# Shaping a minibinder against red algal profilin

An asparagine on the C-terminal helix of profilin from Rhodophyta lay at the centre of this site, where the first and third helices of a 66-residue minibinder both met the target. The structures and binding outcomes described here were all computed, with no affinity measurement behind them.

Target sequence: MSWQSYIDDNLLASGFCYAAICGFDGSPWANSPGFQLLPEEATLLSKVLSEGNIDTIASNGFTVAGQKYAFTRADLDDEEAAPSIQGRCKEEGLSGRGLIVMKSNQALIVGVHDPEYTSATFRQVNLDMTNLANYLMENGF

Starting binder: QTRREQRLEALYYGLRELAARHGVTLEQLRGASESDDFAAYGVDPSKLTIQERIVASGIRVELARQ

Backbone model:
Amino acid sequence: MSWQSYIDDNLLASGFCYAAICGFDGSPWANSPGFQLLPEEATLLSKVLSEGNIDTIASNGFTVAGQKYAFTRADLDDEEAAPSIQGRCKEEGLSGRGLIVMKSNQALIVGVHDPEYTSATFRQVNLDMTNLANYLMENGF
Amino acid sequence: QTRREQRLEALYYGLRELAARHGVTLEQLRGASESDDFAAYGVDPSKLTIQERIVASGIRVELARQ
């Protein structure tokens, strides 16, 4: 099973309109076309997810693939599950767009949800990404 | 809601989607996932989707944590 299969046959199939799996420095493992994190974006989010300190992103927001997001939620408290961050897009005309970032042992798993592009709900795509992220962690990734 | 509860919720969501796709009960698929024996329920294990393999793996891991 290739890394691109997790993008195409899991995350995009679940209803994300864009998805990426990358190293903590932003180096791409796989991604939907044109959707890659900048190194500074990946480094910041990896640090937040590993250290559990959301203060900066809650105050200032953050960016993913150059687009601005407001922080909405983090789930950081389970030692046996991938920690996660959620956001809502702040770009003009894209306020319906949501973001999920999860951290495995070696990678960030990132997805953009937009109700204009899928009938799947944000909750449904979050549940599907949760299963993927935990699966990767259980297999050493 | 704790992340353990969220993890379990995500697994049961995935199991419901799998059961619906294969036309079997949740209990049958839970049993197949726990035993890793989908053929006993008429499900060809070589034709499981990536999502289904992920859910089945998660069920077995969760059982082992007990």

Binder helix 1 ran from profilin's acidic stretch around Asp75 to its Arg123, Leu127 and that central Asn131. Helix 3 reached from the target's N-terminal helix to its Tyr135 and Glu138. Each round changed the current lead and was compared with it, and only changes that produced a new lead were carried forward.

## Helix 1 along the target's C-terminal helix

In round 1, Tyr13→Arg left predicted binding essentially unchanged. The tyrosine had rested on target Gln124 and Leu127, whereas the arginine found no lasting partner. New contacts elsewhere, including binder Arg7 against target Thr130, may have compensated.

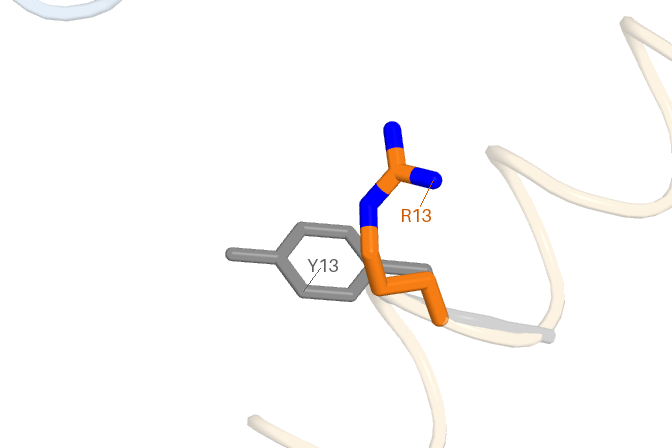
Tyr13→Arg, with the old binder overlaid on the new pose, shows the old side chain in gray and the new in orange, with no target residue (blue in other close-ups) near enough to draw. Dashes in these pictures mark polar contacts in a single prediction; some don't hold up in repeat predictions, and the text doesn't count them.

Round 2, Glu17→Arg, was predicted to improve binding greatly and became the current lead. The glutamate had made no stable contact, but the arginine formed a salt bridge with target Asp128. Replacing a like charge with a complementary one probably explained the gain. Binder Gln51 also acquired a hydrogen bond to Asp128, and binder Arg7 a salt bridge to target Glu138.

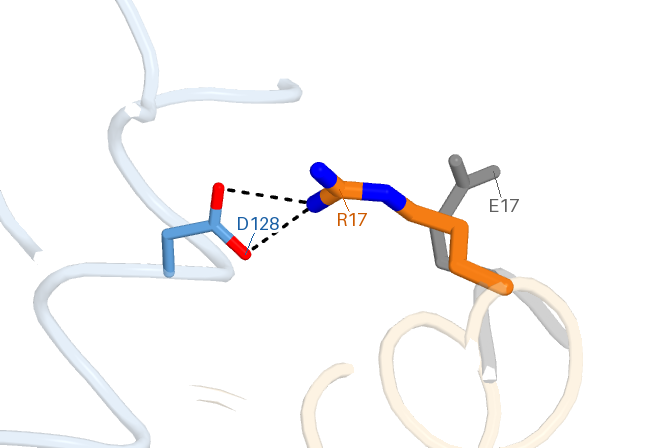
Glu17→Arg is shown with target Asp128.

## The N-terminal patch and the centre of the site

Computed binding went down with Ile50→Ser in round 3. Isoleucine had covered target Met1, Ser5, Tyr6 and Asp9, while serine reached only Met1. A small polar side chain presumably buried too little of this patch.

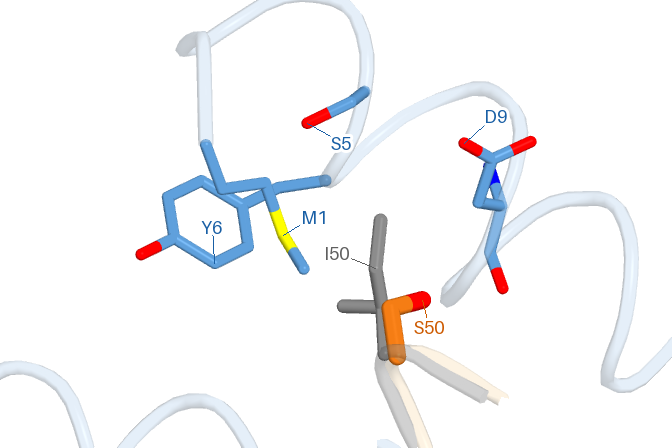
Ile50→Ser appears beside target Met1, Ser5, Tyr6 and Asp9.

Round 4 combined Ala10→His with Ser57→Phe, and predicted binding was weaker. Histidine kept alanine's contact with target Leu127 but lost Thr130 and the backbone hydrogen bond to Asn131. Phenylalanine stayed on target Tyr135 and added Glu138. Crowding at binder position 10 seemed the likelier cause, although neither change was tested alone.

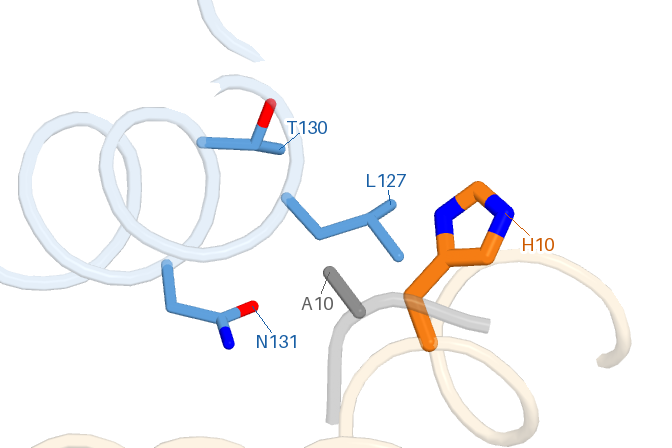
Ala10→His is drawn with target Leu127, Thr130 and Asn131.

Tyr13→Phe and Gly14→Ala, in round 5, together reduced predicted binding. The ring still lay against target Gln124 and Leu127, and the alanine only grazed Asp128 and Asn131. Binder Arg7 switched its salt bridge from target Glu138 to Asp78, but the contacts offered no clear explanation.

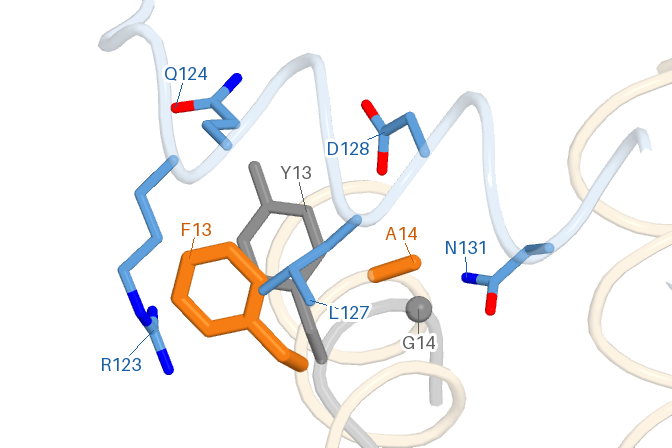
Tyr13→Phe and Gly14→Ala appear with target Gln124, Leu127, Asp128 and Asn131.

In round 6, Ala10→Gly with Leu11→Arg left computed binding about level. Both positions kept their backbone hydrogen bonds to target Asn131, though glycine gave up the packing against Leu127 and Thr130. The new arginine paired with target Glu138 as binder Arg7 let go of it, so gains and losses may have cancelled.

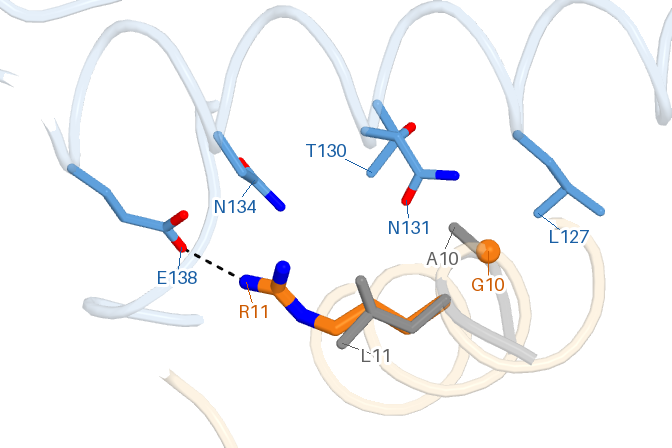
Ala10→Gly and Leu11→Arg are shown with target Leu127, Thr130, Asn131 and Glu138.

Round 7 brought Ile50→Arg and Arg65→Lys, which were predicted to impair binding severely. Binder Arg50 hydrogen-bonded to target Ser5 and Tyr6 but no longer packed against Asp9. The lysine formed a salt bridge with target Glu80, while binder Glu62 came close to the like-charged target Glu138. The new polar bonds may have been a poor trade for isoleucine's fit, though either change could have contributed.

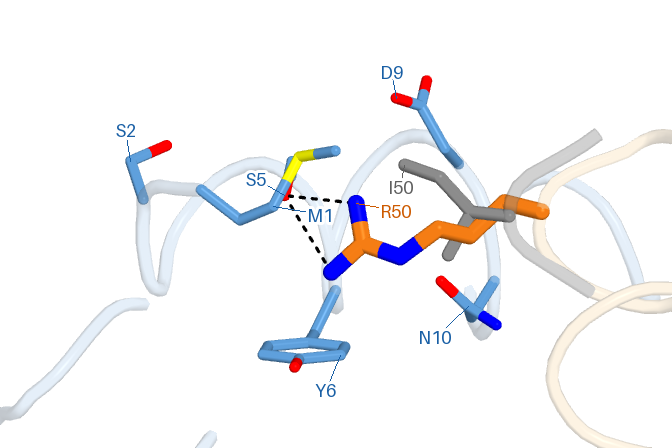
Ile50→Arg is seen among target Met1, Ser5, Tyr6 and Asp9.

## The acidic loop

Predicted binding barely moved with Arg3→Trp in round 8. Arginine had touched target Asp75, Asp78 and Ala81 and hydrogen-bonded to the Ala82 backbone. Tryptophan lost that bond but lay against Asp78, Glu80 and Ala81, suggesting that broad packing could stand in for polar contact on this loop.

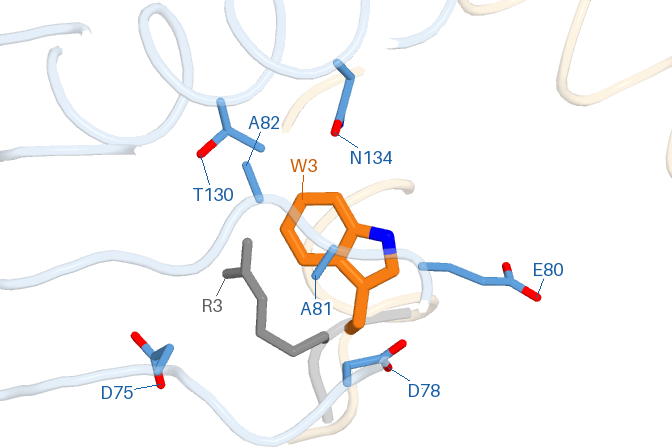
Arg3→Trp is drawn with target Asp75, Asp78, Glu80, Ala81 and Ala82.

## The binding face of helix 3

Round 9 paired Ile50→Met with Gln51→Met, and predicted binding was about the same. Binder Met50 covered the same patch as isoleucine, as a flexible hydrophobic chain might. Binder Met51 exchanged glutamine's hydrogen bonds to target Asn10, Ser14 and Asp128 for packing against Asn10 and Asp128, so those bonds appeared replaceable.

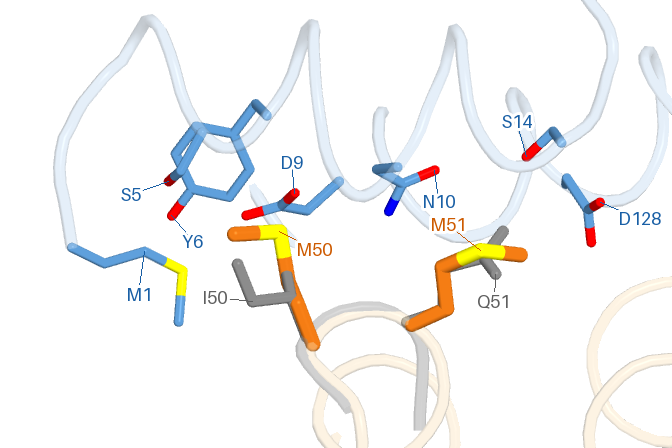
Ile50→Met and Gln51→Met appear with target Met1, Tyr6, Asn10, Ser14 and Asp128.

With Ser57→Tyr in round 10, computed binding held steady. The tyrosine kept serine's contact with target Tyr135 and extended to Asn139. Since an aromatic ring fitted here, the histidine looked more likely to have caused the loss in round 4.

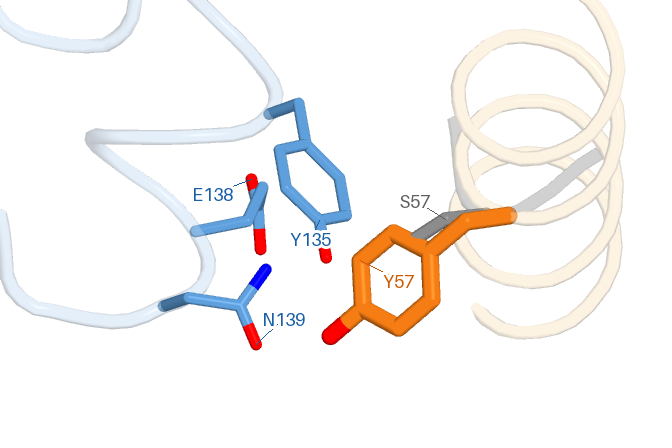
Ser57→Tyr is shown beside target Tyr135, Glu138 and Asn139.

Round 11 introduced Tyr12→Glu and Ile54→Val; predicted binding was stronger, and both entered the current lead. Neither residue at binder position 12 held a target contact. Valine retained target Asn131, Leu132 and Tyr135 but lost Tyr6. Elsewhere, binder Arg3 moved from target Asp78 to Asp77, and binder Tyr13 gained contact with target Asp128. These shifts did not reveal which change helped.

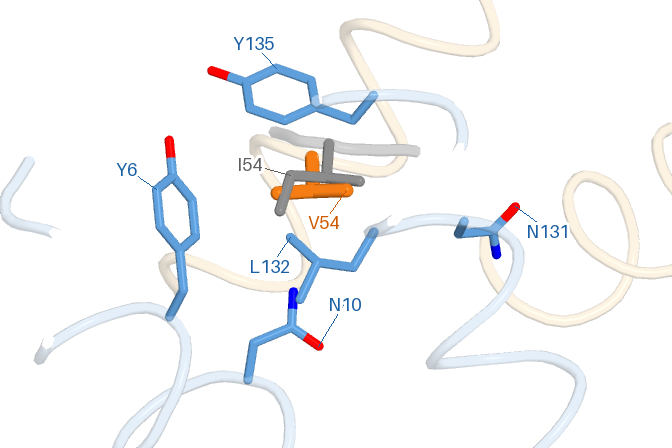
Ile54→Val is drawn with target Tyr6, Asn131, Leu132 and Tyr135.

## The binder's N-terminus and the two contact helices

Gln1→Met, in round 12, made no appreciable difference to predicted binding. The glutamine had only brushed target Arg123 and the methionine found no regular partner, so little was apparently at stake.

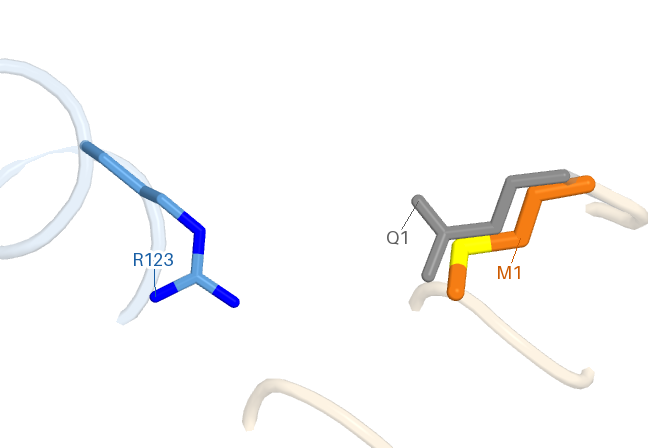
Gln1→Met appears with target Arg123.

In round 13, Ala10→His with Ile50→Trp sent computed binding sharply down. Histidine again lost target Thr130 and Asn131, and tryptophan retained only target Met1 from isoleucine's patch. The binder shifted on the target, and its Arg3 lost contacts with target Asp75 and Asp77. Extra bulk at two close-fitting positions probably kept the helices from seating as before.

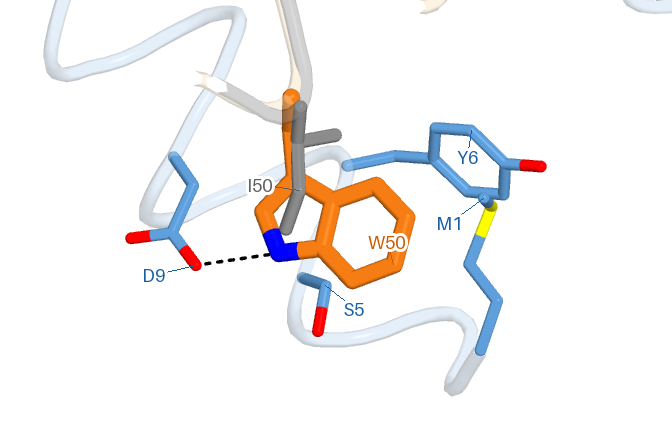
Ile50→Trp is shown with target Met1, Ser5, Tyr6 and Asp9.

Round 14, Gln6→Arg with Ser57→Asn, was predicted to impair binding. Arginine lost glutamine's hydrogen bond to target Asp75, instead leaning on that residue and bonding to the Ala82 backbone. Nearby, binder Arg3 lost contacts with target Asp75, Asp77 and Ala81. As the asparagine still touched target Tyr135, competition between the two arginines was a plausible cause.

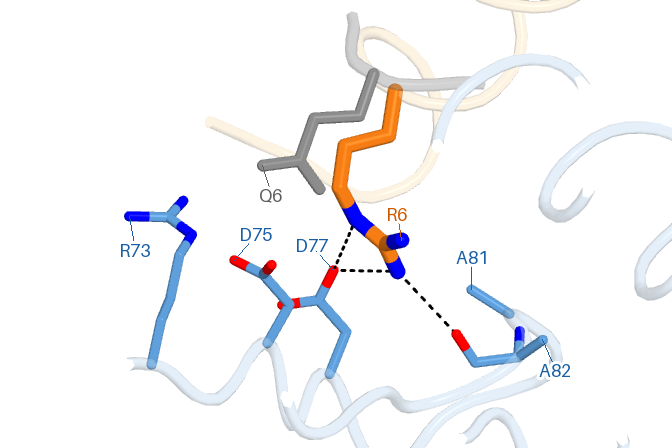
Gln6→Arg is seen with target Arg73, Asp75, Asp77, Ala81 and Ala82.

Gln51→Met and Val54→Ile left predicted binding much as it was in round 15. Methionine again replaced hydrogen bonds with packing, and isoleucine regained target Tyr6. This hinted that valine was not essential to the gain in round 11, although the accompanying methionine clouded the comparison.

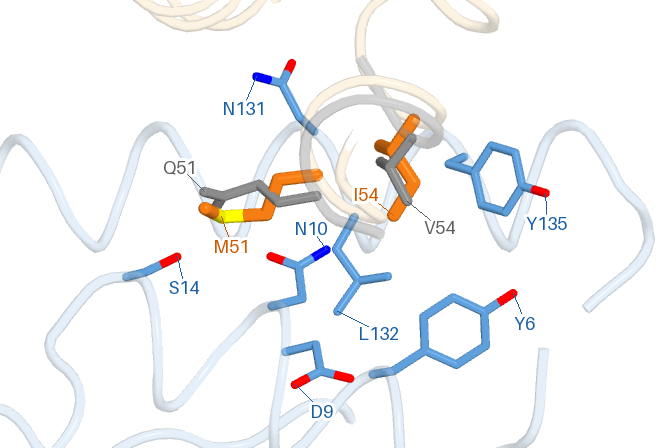
Val54→Ile and Gln51→Met appear with target Tyr6, Asn10, Ser14, Asn131 and Tyr135.

Computed binding stayed level after Arg4→Glu in round 16. Both side chains rested against target Glu80. Tolerance of a charge reversal beside an acid suggested that charge mattered little at this position.

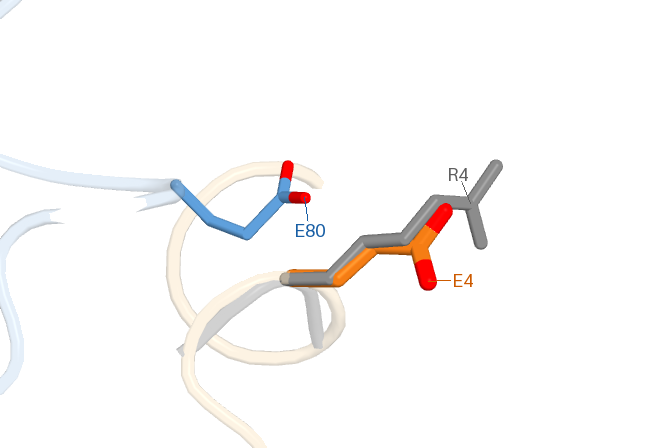
Arg4→Glu is drawn beside target Glu80.

With Leu11→Lys in round 17, predicted binding was reduced. The backbone hydrogen bond to target Asn131 survived, so the local contact did not explain the loss. The effect may have been indirect, since binder Arg3 lost its bonds to the backbone of target Asp77 and Ala81.

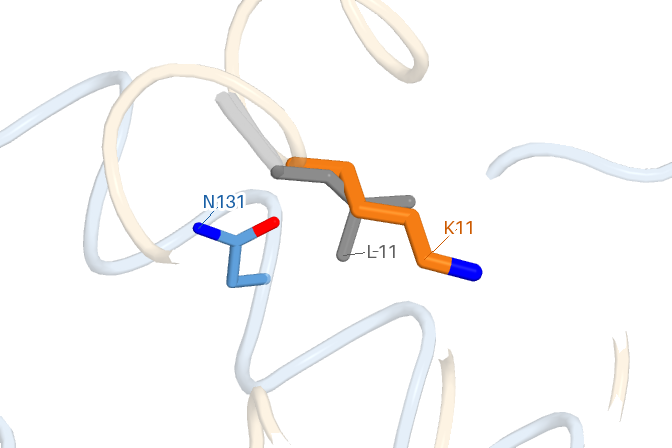
Leu11→Lys is shown with target Asn131.

## Helices 2 and 3

In round 18, Leu29→Ala improved predicted binding and joined the current lead. This helix 2 position had no persistent target contact before or after. Binder Arg65 gained a salt bridge to target Glu138, perhaps through a small adjustment of the helical bundle, but the connection was uncertain.

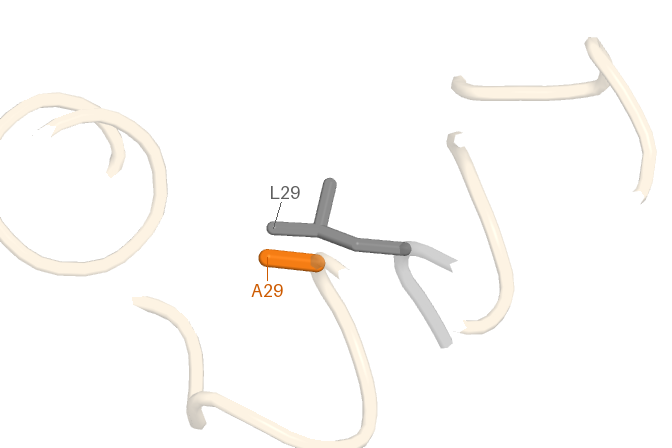
Leu29→Ala is shown with no target residue near enough to draw.

Round 19 combined Gln51→Met with Val55→Ile, and predicted binding was effectively unchanged. Methionine lay against target Asn10, Ala13 and Ser14 in place of glutamine's hydrogen bonds. Isoleucine settled on target Asn131, which valine had only skimmed, so added packing may have balanced the lost bonds.

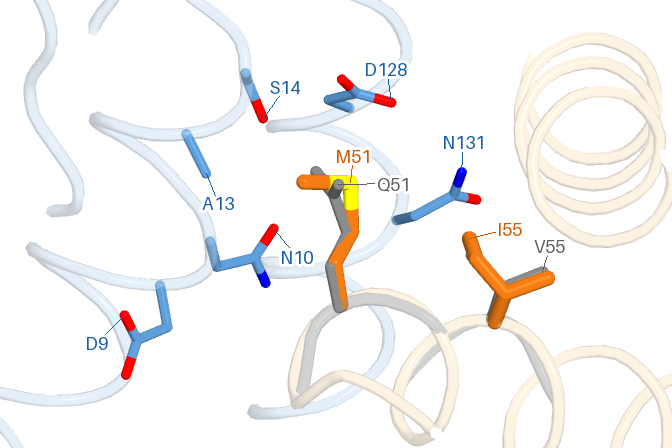
Gln51→Met and Val55→Ile appear with target Asn10, Ala13, Ser14, Asp128 and Asn131.

## The whole interface

The best design came from round 18 and carried Tyr12→Glu, Glu17→Arg, Leu29→Ala and Ile54→Val. Its predicted binding was far stronger than that of the start, and its interface was modelled with confidence.

Final binder: QTRREQRLEALEYGLRRLAARHGVTLEQARGASESDDFAAYGVDPSKLTIQERVVASGIRVELARQ

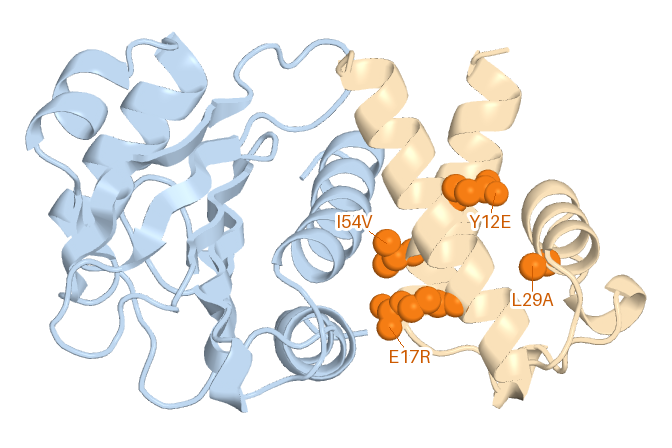
The final complex shows the target in pale blue and the binder in pale orange, with side chains that differ from the start as orange spheres.

On binder helix 1, the predictions favored arginine at position 17, opposite target Asp128, and a small residue at position 10, against target Leu127, Thr130 and Asn131. Binder Gln6 and a large side chain at position 3, arginine or tryptophan, held the acidic stretch, while binder Glu9 paired with target Arg123.

On helix 3, they favored a medium-sized hydrophobic residue, isoleucine or methionine, at position 50 for the target's N-terminal patch. Valine or isoleucine at position 54 suited target Leu132 and Tyr135, and binder Arg65 bridged target Glu80 and Glu138. Position 51 accepted glutamine or methionine, and away from the interface alanine was preferred to leucine at 29.

The predictions argued most directly against serine at binder position 50 and lysine at 11. Arginine or tryptophan at 50, histidine at 10, arginine at 6 and the Phe13–Ala14 combination also looked best avoided, though that evidence came only from paired changes.